Engineer: What is the target, and where does the binder sit on it?

Analyst: It is a protein from Methanosarcinaceae annotated as a chloramphenicol acetyltransferase. The site is a largely hydrophobic surface near the N-terminus of the sequence, formed by helices and a short connecting loop. All structures here are modelled, and each effect on binding is a computational judgement of the interface rather than a measurement.

Engineer: The target sequence is: MKTLRKLKKKVLKYFAKNLPCCSLRIFMYKNCGYKIGKHTYIAEGLTIAEKLEDTDNLRIGDRVAIGPNVTLLTSSDPNNSRIKPYVKIQRGRIVIEDDAWLGAGSIIMPEIRIGRGAVVGAGSVVTKNVDPYHIVAGVPAKTIKKVEMP

The starting design, a 68-residue minibinder, is: SELVREIADILMSFLESFARSLERRGDAGNPAAGRLARRLRRFLRSAASMSPREQLRAFMAWAHRQRN

Predicted starting complex, target first:
């Protein structure tokens, strides 16, 4: 029963990543158990690196835009490497608040909150929470300016 | 193989659920969802007689044709 649930999640994630239809992609991700808000766009190539048994490990708000080939790591584990006892395993929920924009090829580390209306520049690696309406970029990502709204 | 059959079964069962979701949206006043549901039902009927491997290949082709 748990094995079938994991297989279903793997299958849905594979098709969601590789199919061109956004409404089907979103529906597949929702059926993996991810919380995804209304009017959110997710491009192709999204990688969710996770422990498959984890639930409620990814929450995406309303009107979020996720560019192609973004990576969301909710778990990072050295597996069979001999360094495993000597390093800290990173595992935790990612939260992407309403109106956030994740640029193409960006990487979000475990336990990160991307604040409302925040912008992550393409190719950036986010290692710390991003405050609302901040624009961050780089490896590691740093605030470079803020979204200016009237 | 057994794995290919399991994957195809998972996909076909999921697509049935998606079709029902689209039908509900169509009934609630979204005609585009209703049209997509009808196209999906047509696919599902044709896929019923296919082998698992054929189902997977046919679905990928079908999905690419639904691009707007």
């Amino acid at each position: 029963m748990k094995t079938l649930r994991k297989l279903k999640k793997k299958v849905l994630k594979y098709f969601a990543k590789n199919l061109p239809c956004c409404s089907l992609r979103i529906f597949m991700y929702k059926n993996c158990g991810y919380k995804i808000g209304k009017h959110t766009y997710i491009a192709e190539g999204l990688t969710i690196a996770e422990k498959l048994e984890d639930t409620d490990n990814l929450r995406i708000g309303d009107r979020v835009a996720i560019g192609p080939n973004v990576t969301l790591l909710t778990s990072s584990d050295p597996n069979n490497s001999r360094i495993k006892p000597y390093v800290k395993i990173q595992r935790g929920r990612i939260v992407i608040e309403d109106d956030a924009w994740l640029g193409a090829g960006s990487i979000i580390m475990p336990e990160i909150r991307i604040g409302r209306g925040a912008v992550v520049g393409a190719g950036s690696v986010v290692t710390k929470n991003v405050d609302p309406y901040h624009i961050v970029a780089g490896v590691p990502a740093k605030t470079i300016k803020k979204v200016e709204m009237p | 193989s057994e794995l290919v059959r399991e994957i195809a079964d998972i996909l076909m069962s999921f697509l049935e659920s998606f079709a029902r979701s689209l039908e509900r949206r169509g009934d609630a006043g979204n005609p585009a969802a209703g049209r997509l549901a009808r196209r999906l039902r047509r696919f599902l009927r044709s896929a019923a007689s296919m082998s698992p491997r054929e189902q997977l290949r046919a679905f990928m082709a079908w999905a690419h044709r639904q691009r707007n």

How do they meet?

Analyst: The binder's first helix lies along target Leu7, Val11, Leu12, Phe15, Leu24 and Phe27. Its third helix covers target Phe15, Leu19 and Leu24, and its tail reaches Pro20. Each trial is compared with the reference, the best design so far.

Engineer: What happens with binder Ile7 to Tyr?

Analyst: It is a predicted loss, so the starting design remains the reference. Ile7, in the first helix, rests against target Val11. With Tyr, the binder cannot be placed with confidence. A long, polar-tipped ring may fit poorly in a spot suited to a compact hydrocarbon.

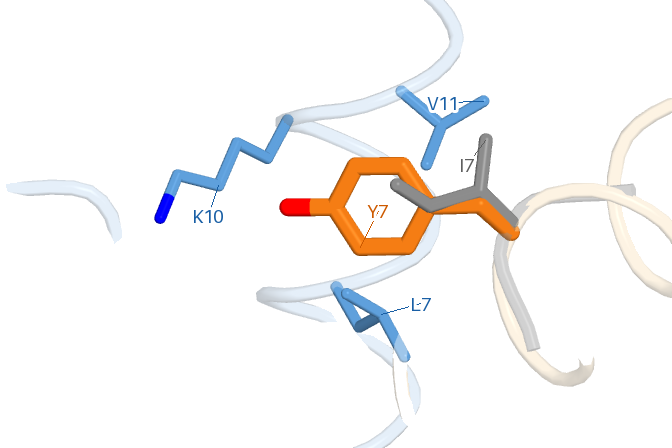
Binder Ile7 to Tyr near target Leu7, Lys10 and Val11, with the old side chain gray, the new one orange and target residues blue. The close-ups each come from a single predicted structure, whose polar contacts are dashed; the text goes by what most predictions agree on, which may be fewer bonds.

Engineer: And Ala63 to Gly, in the third helix?

Analyst: A predicted gain, and it becomes the reference. Ala63 lies against target Leu19, whereas Gly only grazes Leu19 and Pro20. Meanwhile, binder Phe59 reaches target Met28 and binder His64 settles against Leu19. Glycine usually destabilizes a helix, but removing the methyl group may let its neighbours sit closer.

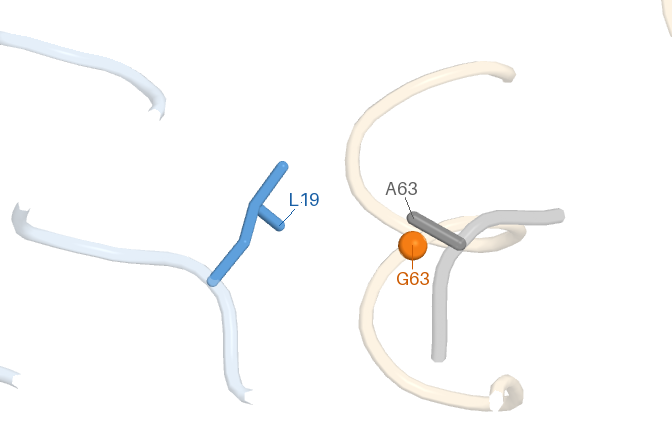
Binder Ala63 to Gly beside target Leu19.

Engineer: How does Ile7 to Leu fare?

Analyst: The predicted loss is large, and Ile stays. Where Ile7 meets target Val11, the Leu variant has no reliable placement. The two are equally hydrophobic isomers, so taken with Tyr, this suggests that the position depends on isoleucine's shape, branched close to the backbone.

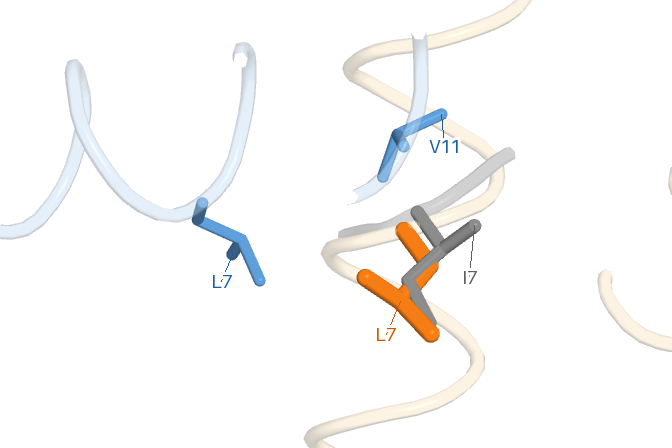
Binder Ile7 to Leu near target Leu7 and Val11.

Engineer: What about Phe59 to Ile?

Analyst: That brings a large predicted loss and is dropped. From the third helix, Phe59 spans target Phe15, Leu19, Leu24 and Met28, while Ile makes no lasting contact. Binder Leu11 picks up target Val11, but binder His64 leaves Leu19. The shorter side chain probably cannot fill the hydrophobic space that the ring occupies.

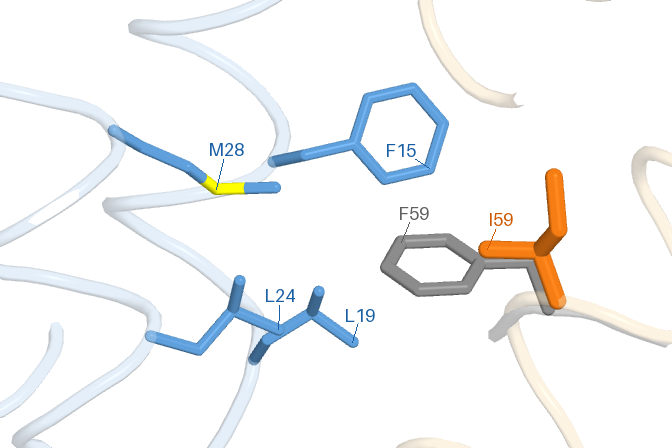
Binder Phe59 to Ile among target Phe15, Leu19, Leu24 and Met28.

Engineer: What does His64 to Gln do?

Analyst: It gives a predicted gain and joins the reference. His64, late in the third helix, touches target Leu19 and Pro20. Gln keeps Leu19 and hydrogen-bonds to the backbone of target Asn18, although binder Phe59 slips off Leu24. Its flexible amide suits an exposed backbone, which may help in this design.

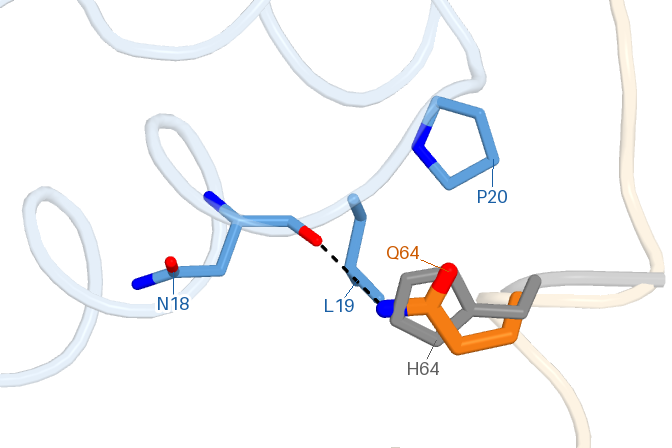
Binder His64 to Gln near target Asn18, Leu19 and Pro20.

Engineer: How about Phe14 to Trp?

Analyst: The result is a large predicted loss, so Phe14 remains. It projects from the first helix among target Leu12, Leu24, Phe27, Met28 and Asn31. Trp leaves the binder's position uncertain, plausibly because its double ring overfills an already enclosed space.

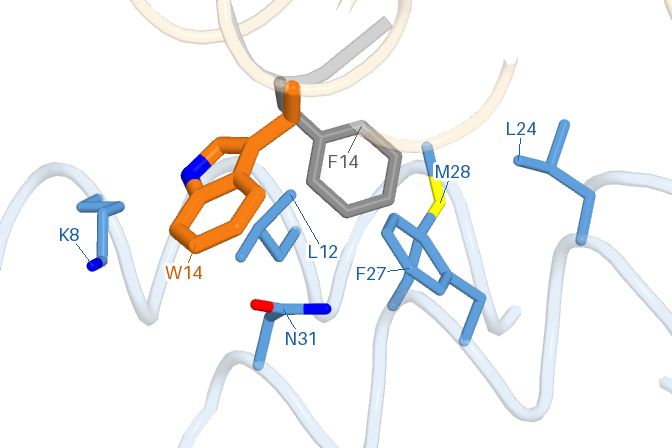
Binder Phe14 to Trp amid target Lys8, Leu12, Leu24, Phe27, Met28 and Asn31.

Engineer: And Glu6 to Gln?

Analyst: Predicted binding is essentially unchanged, and the reference keeps Glu. Either side chain only brushes target Leu7 from the first helix, though with Gln, binder Ile10 loses touch with target Val11. The charge at this peripheral position seems to matter little.

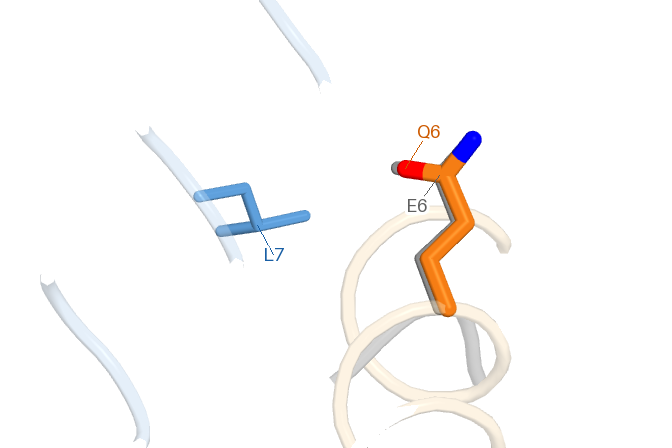
Binder Glu6 to Gln beside target Leu7.

Engineer: What comes of Ser21 to His?

Analyst: A predicted gain, which is carried forward. Both residues meet target Phe27 from the first helix, with His offering a ring to that aromatic side chain. Elsewhere, binder Ile7 reaches target Leu7, and binder Asn68 hydrogen-bonds to target Ser23. The benefit could come from those distant adjustments as much as from the ring.

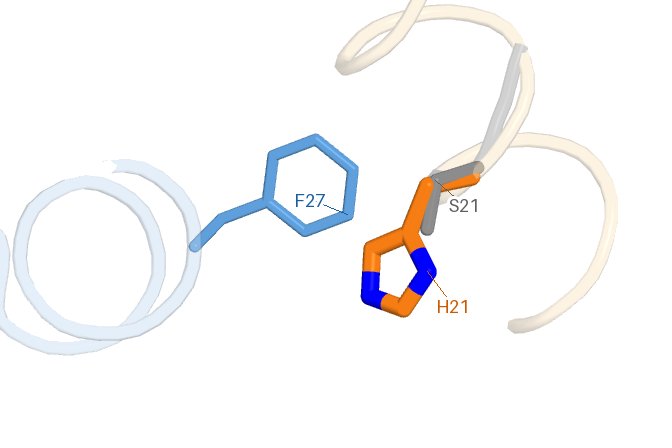
Binder Ser21 to His beside target Phe27.

Engineer: Suppose one trial combines Phe14 to Val, Arg67 to His and Asn68 to Asp?

Analyst: Together they yield a predicted gain and make the new reference. Val14 keeps target Leu12 and Phe27 but gives up Leu24, Met28 and Asn31, while binder Ser17 comes against Phe27. In the tail, His67 rests on target Pro20, as Arg did.

Asn68 already touches target Cys21 and hydrogen-bonds to Ser23. Asp keeps these interactions, also lies against Cys22, and adds hydrogen bonds to the backbone of Cys22 and Ser23. A carboxylate suits the exposed backbone NH groups typical of a helix's start, but no substitution here can be credited individually.

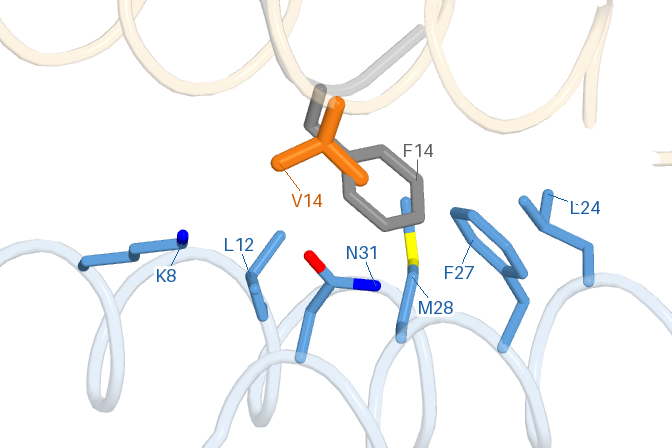
Binder Phe14 to Val amid target Lys8, Leu12, Leu24, Phe27, Met28 and Asn31.

Engineer: What if His21 goes back to Ser?

Analyst: The prediction holds about level, and His stays. His21 sits against target Phe27, which Ser only skims. So the ring appears dispensable in this design, despite its earlier predicted gain. The intervening substitutions may have reduced its importance.

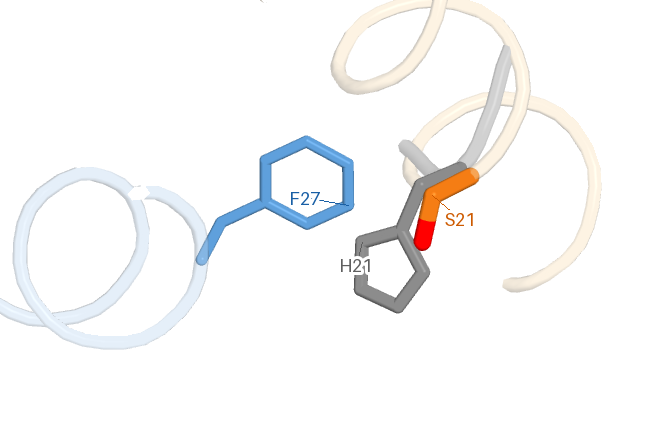
Binder His21 to Ser beside target Phe27.

Engineer: How does the combination of Phe18 to Trp, Leu36 to Ala and Gln66 to Arg do?

Analyst: It suffers a large predicted loss and is set aside. In the first helix, Trp18 meets target Ser23, Leu24 and Phe27, just as Phe does. Ala36, in the second helix, loses leucine's faint contact with target Cys21 and Ser23. In the tail, Arg66 loses the backbone-to-backbone hydrogen bond that Gln66 makes with Cys21.

Binder Leu15 and Leu56 pick up target Leu24 and Phe15 respectively, but binder His21 leaves Phe27, and binder Met60 and Gln64 leave Leu19. The binder seems to shift as a whole, and the cause cannot be assigned to one substitution.

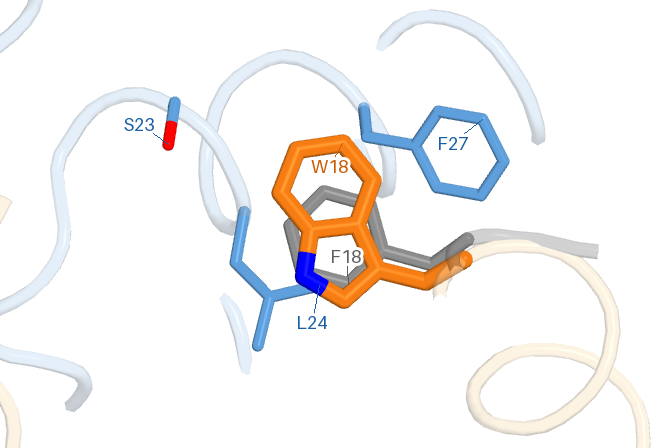
Binder Phe18 to Trp near target Ser23, Leu24 and Phe27.

Engineer: And Phe18 to Met by itself?

Analyst: That is a predicted loss, so the reference keeps Phe. Met still reaches target Leu24 and Phe27 but misses Ser23. A flexible chain probably covers this patch less well than a flat, rigid ring.

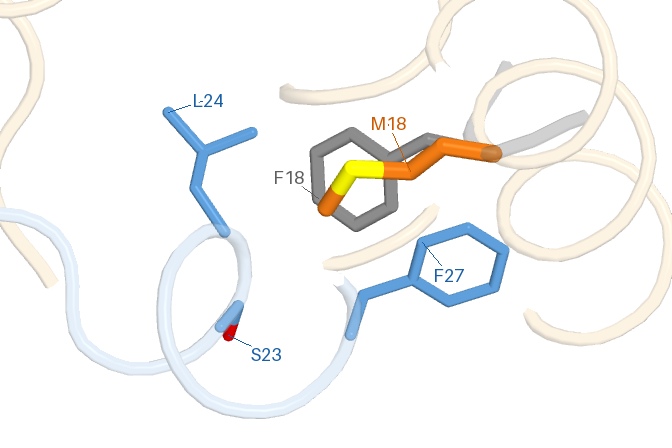
Binder Phe18 to Met near target Ser23, Leu24 and Phe27.

Engineer: What is the effect of Gln66 to Trp?

Analyst: A large predicted loss, and Gln stays. Trp leans on target Cys21, but the backbone hydrogen bond to it disappears. Although binder Leu15 gains target Leu24, binder Phe59 loses Met28, and binder Met60 and Gln64 lose Leu19. The variant containing Arg66 shows similar losses at Cys21 and Leu19, suggesting that a bigger side chain displaces the tail and the adjoining helix.

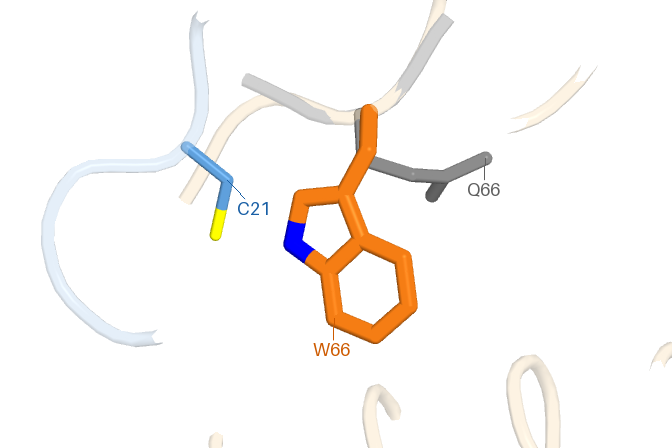
Binder Gln66 to Trp beside target Cys21.

Engineer: What about Ser17 to Ile, Phe18 to Ile and Asp68 to Val together?

Analyst: The set produces a large predicted loss and is not kept. In the reference, Ser17 and Phe18 both meet target Phe27, and Asp68 hydrogen-bonds to Cys22 and Ser23. The variant has no dependable binding position. Ile18 lacks the ring, Val68's side chain cannot hydrogen-bond, and Ile17 adds bulk, so any of them could contribute.

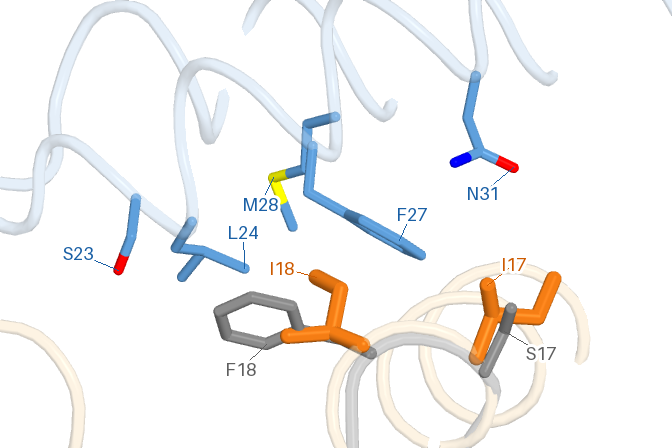
Binder Phe18 to Ile and Ser17 to Ile, overlaid on the earlier design's pose near target Ser23, Leu24, Phe27, Met28 and Asn31.

Engineer: How does Ser17 to Gly compare?

Analyst: There is no appreciable predicted change, so Ser remains. Its contact with target Phe27 fades to a light touch with Gly, which suggests that this small side chain contributes little.

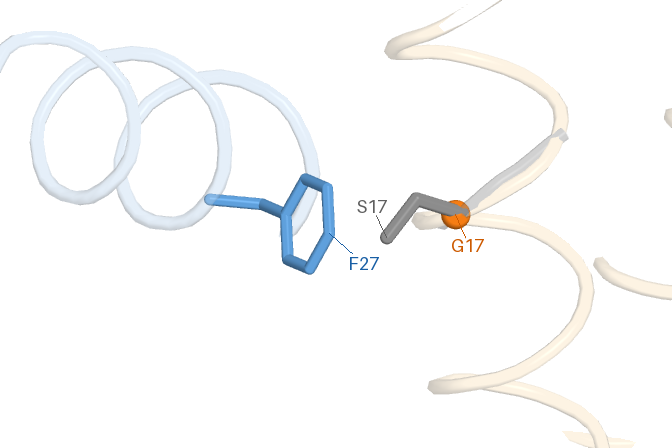
Binder Ser17 to Gly beside target Phe27.

Engineer: And returning Gln64 to His?

Analyst: It comes out about even in the predictions, and Gln is retained. His keeps target Leu19 but loses the hydrogen bond to the Asn18 backbone. That bond seems optional here, perhaps because the tail now holds the target's loop more firmly.

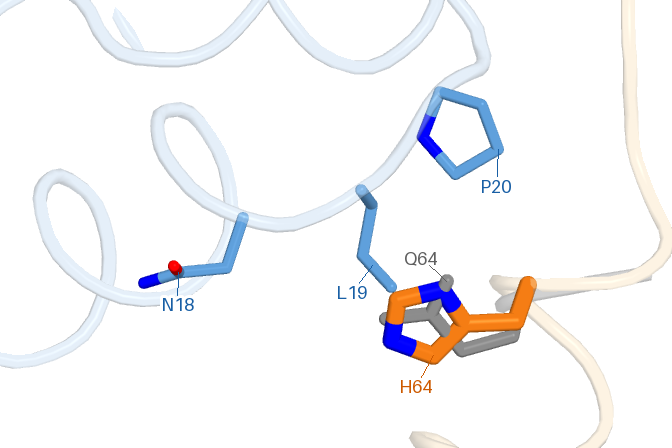
Binder Gln64 to His near target Asn18, Leu19 and Pro20.

Engineer: Which design is best overall?

Analyst: The one carrying Phe14 to Val, Ser21 to His, Ala63 to Gly, His64 to Gln, Arg67 to His and Asn68 to Asp. It shows a large predicted gain over the start, with a confidently modelled interface.

Its sequence is: SELVREIADILMSVLESFARHLERRGDAGNPAAGRLARRLRRFLRSAASMSPREQLRAFMAWGQRQHD

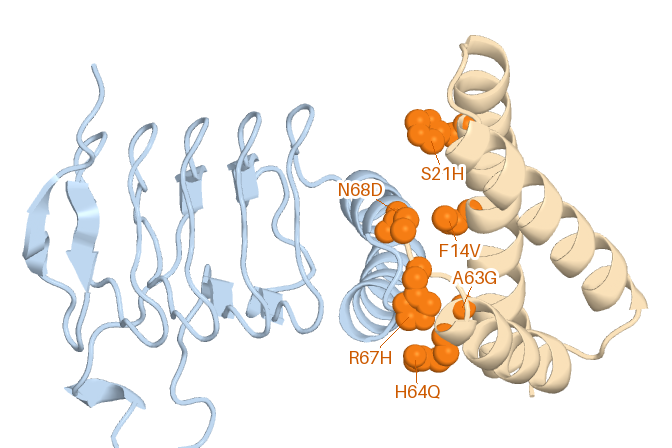
The final complex, with the target pale blue, the binder pale orange and side chains that differ from the start as orange spheres.

Engineer: So what does this target want from a binder?

Analyst: The predictions favor hydrophobic side chains of well-matched shape: binder Ile7 against target Val11, Phe18 against Leu24 and Phe27, and Phe59 across Phe15, Leu19, Leu24 and Met28. Binder Leu3, Ile10, Leu11 and Met60 extend that surface, though none is varied here. Position 14 accommodates Phe or, in combination, Val.

Near the target's loop, they favor Gly63 to leave room by Leu19, Gln66 with its backbone bond to Cys21, and a hydrogen-bonding residue at 68, with Asp supported only as part of a set. Binder positions 6, 17, 21 and 64 tolerate the modest alternatives tried singly. The predictions argue against Leu or Tyr at 7, Trp at 14 or 66, and giving up the phenyl ring at 18 or 59.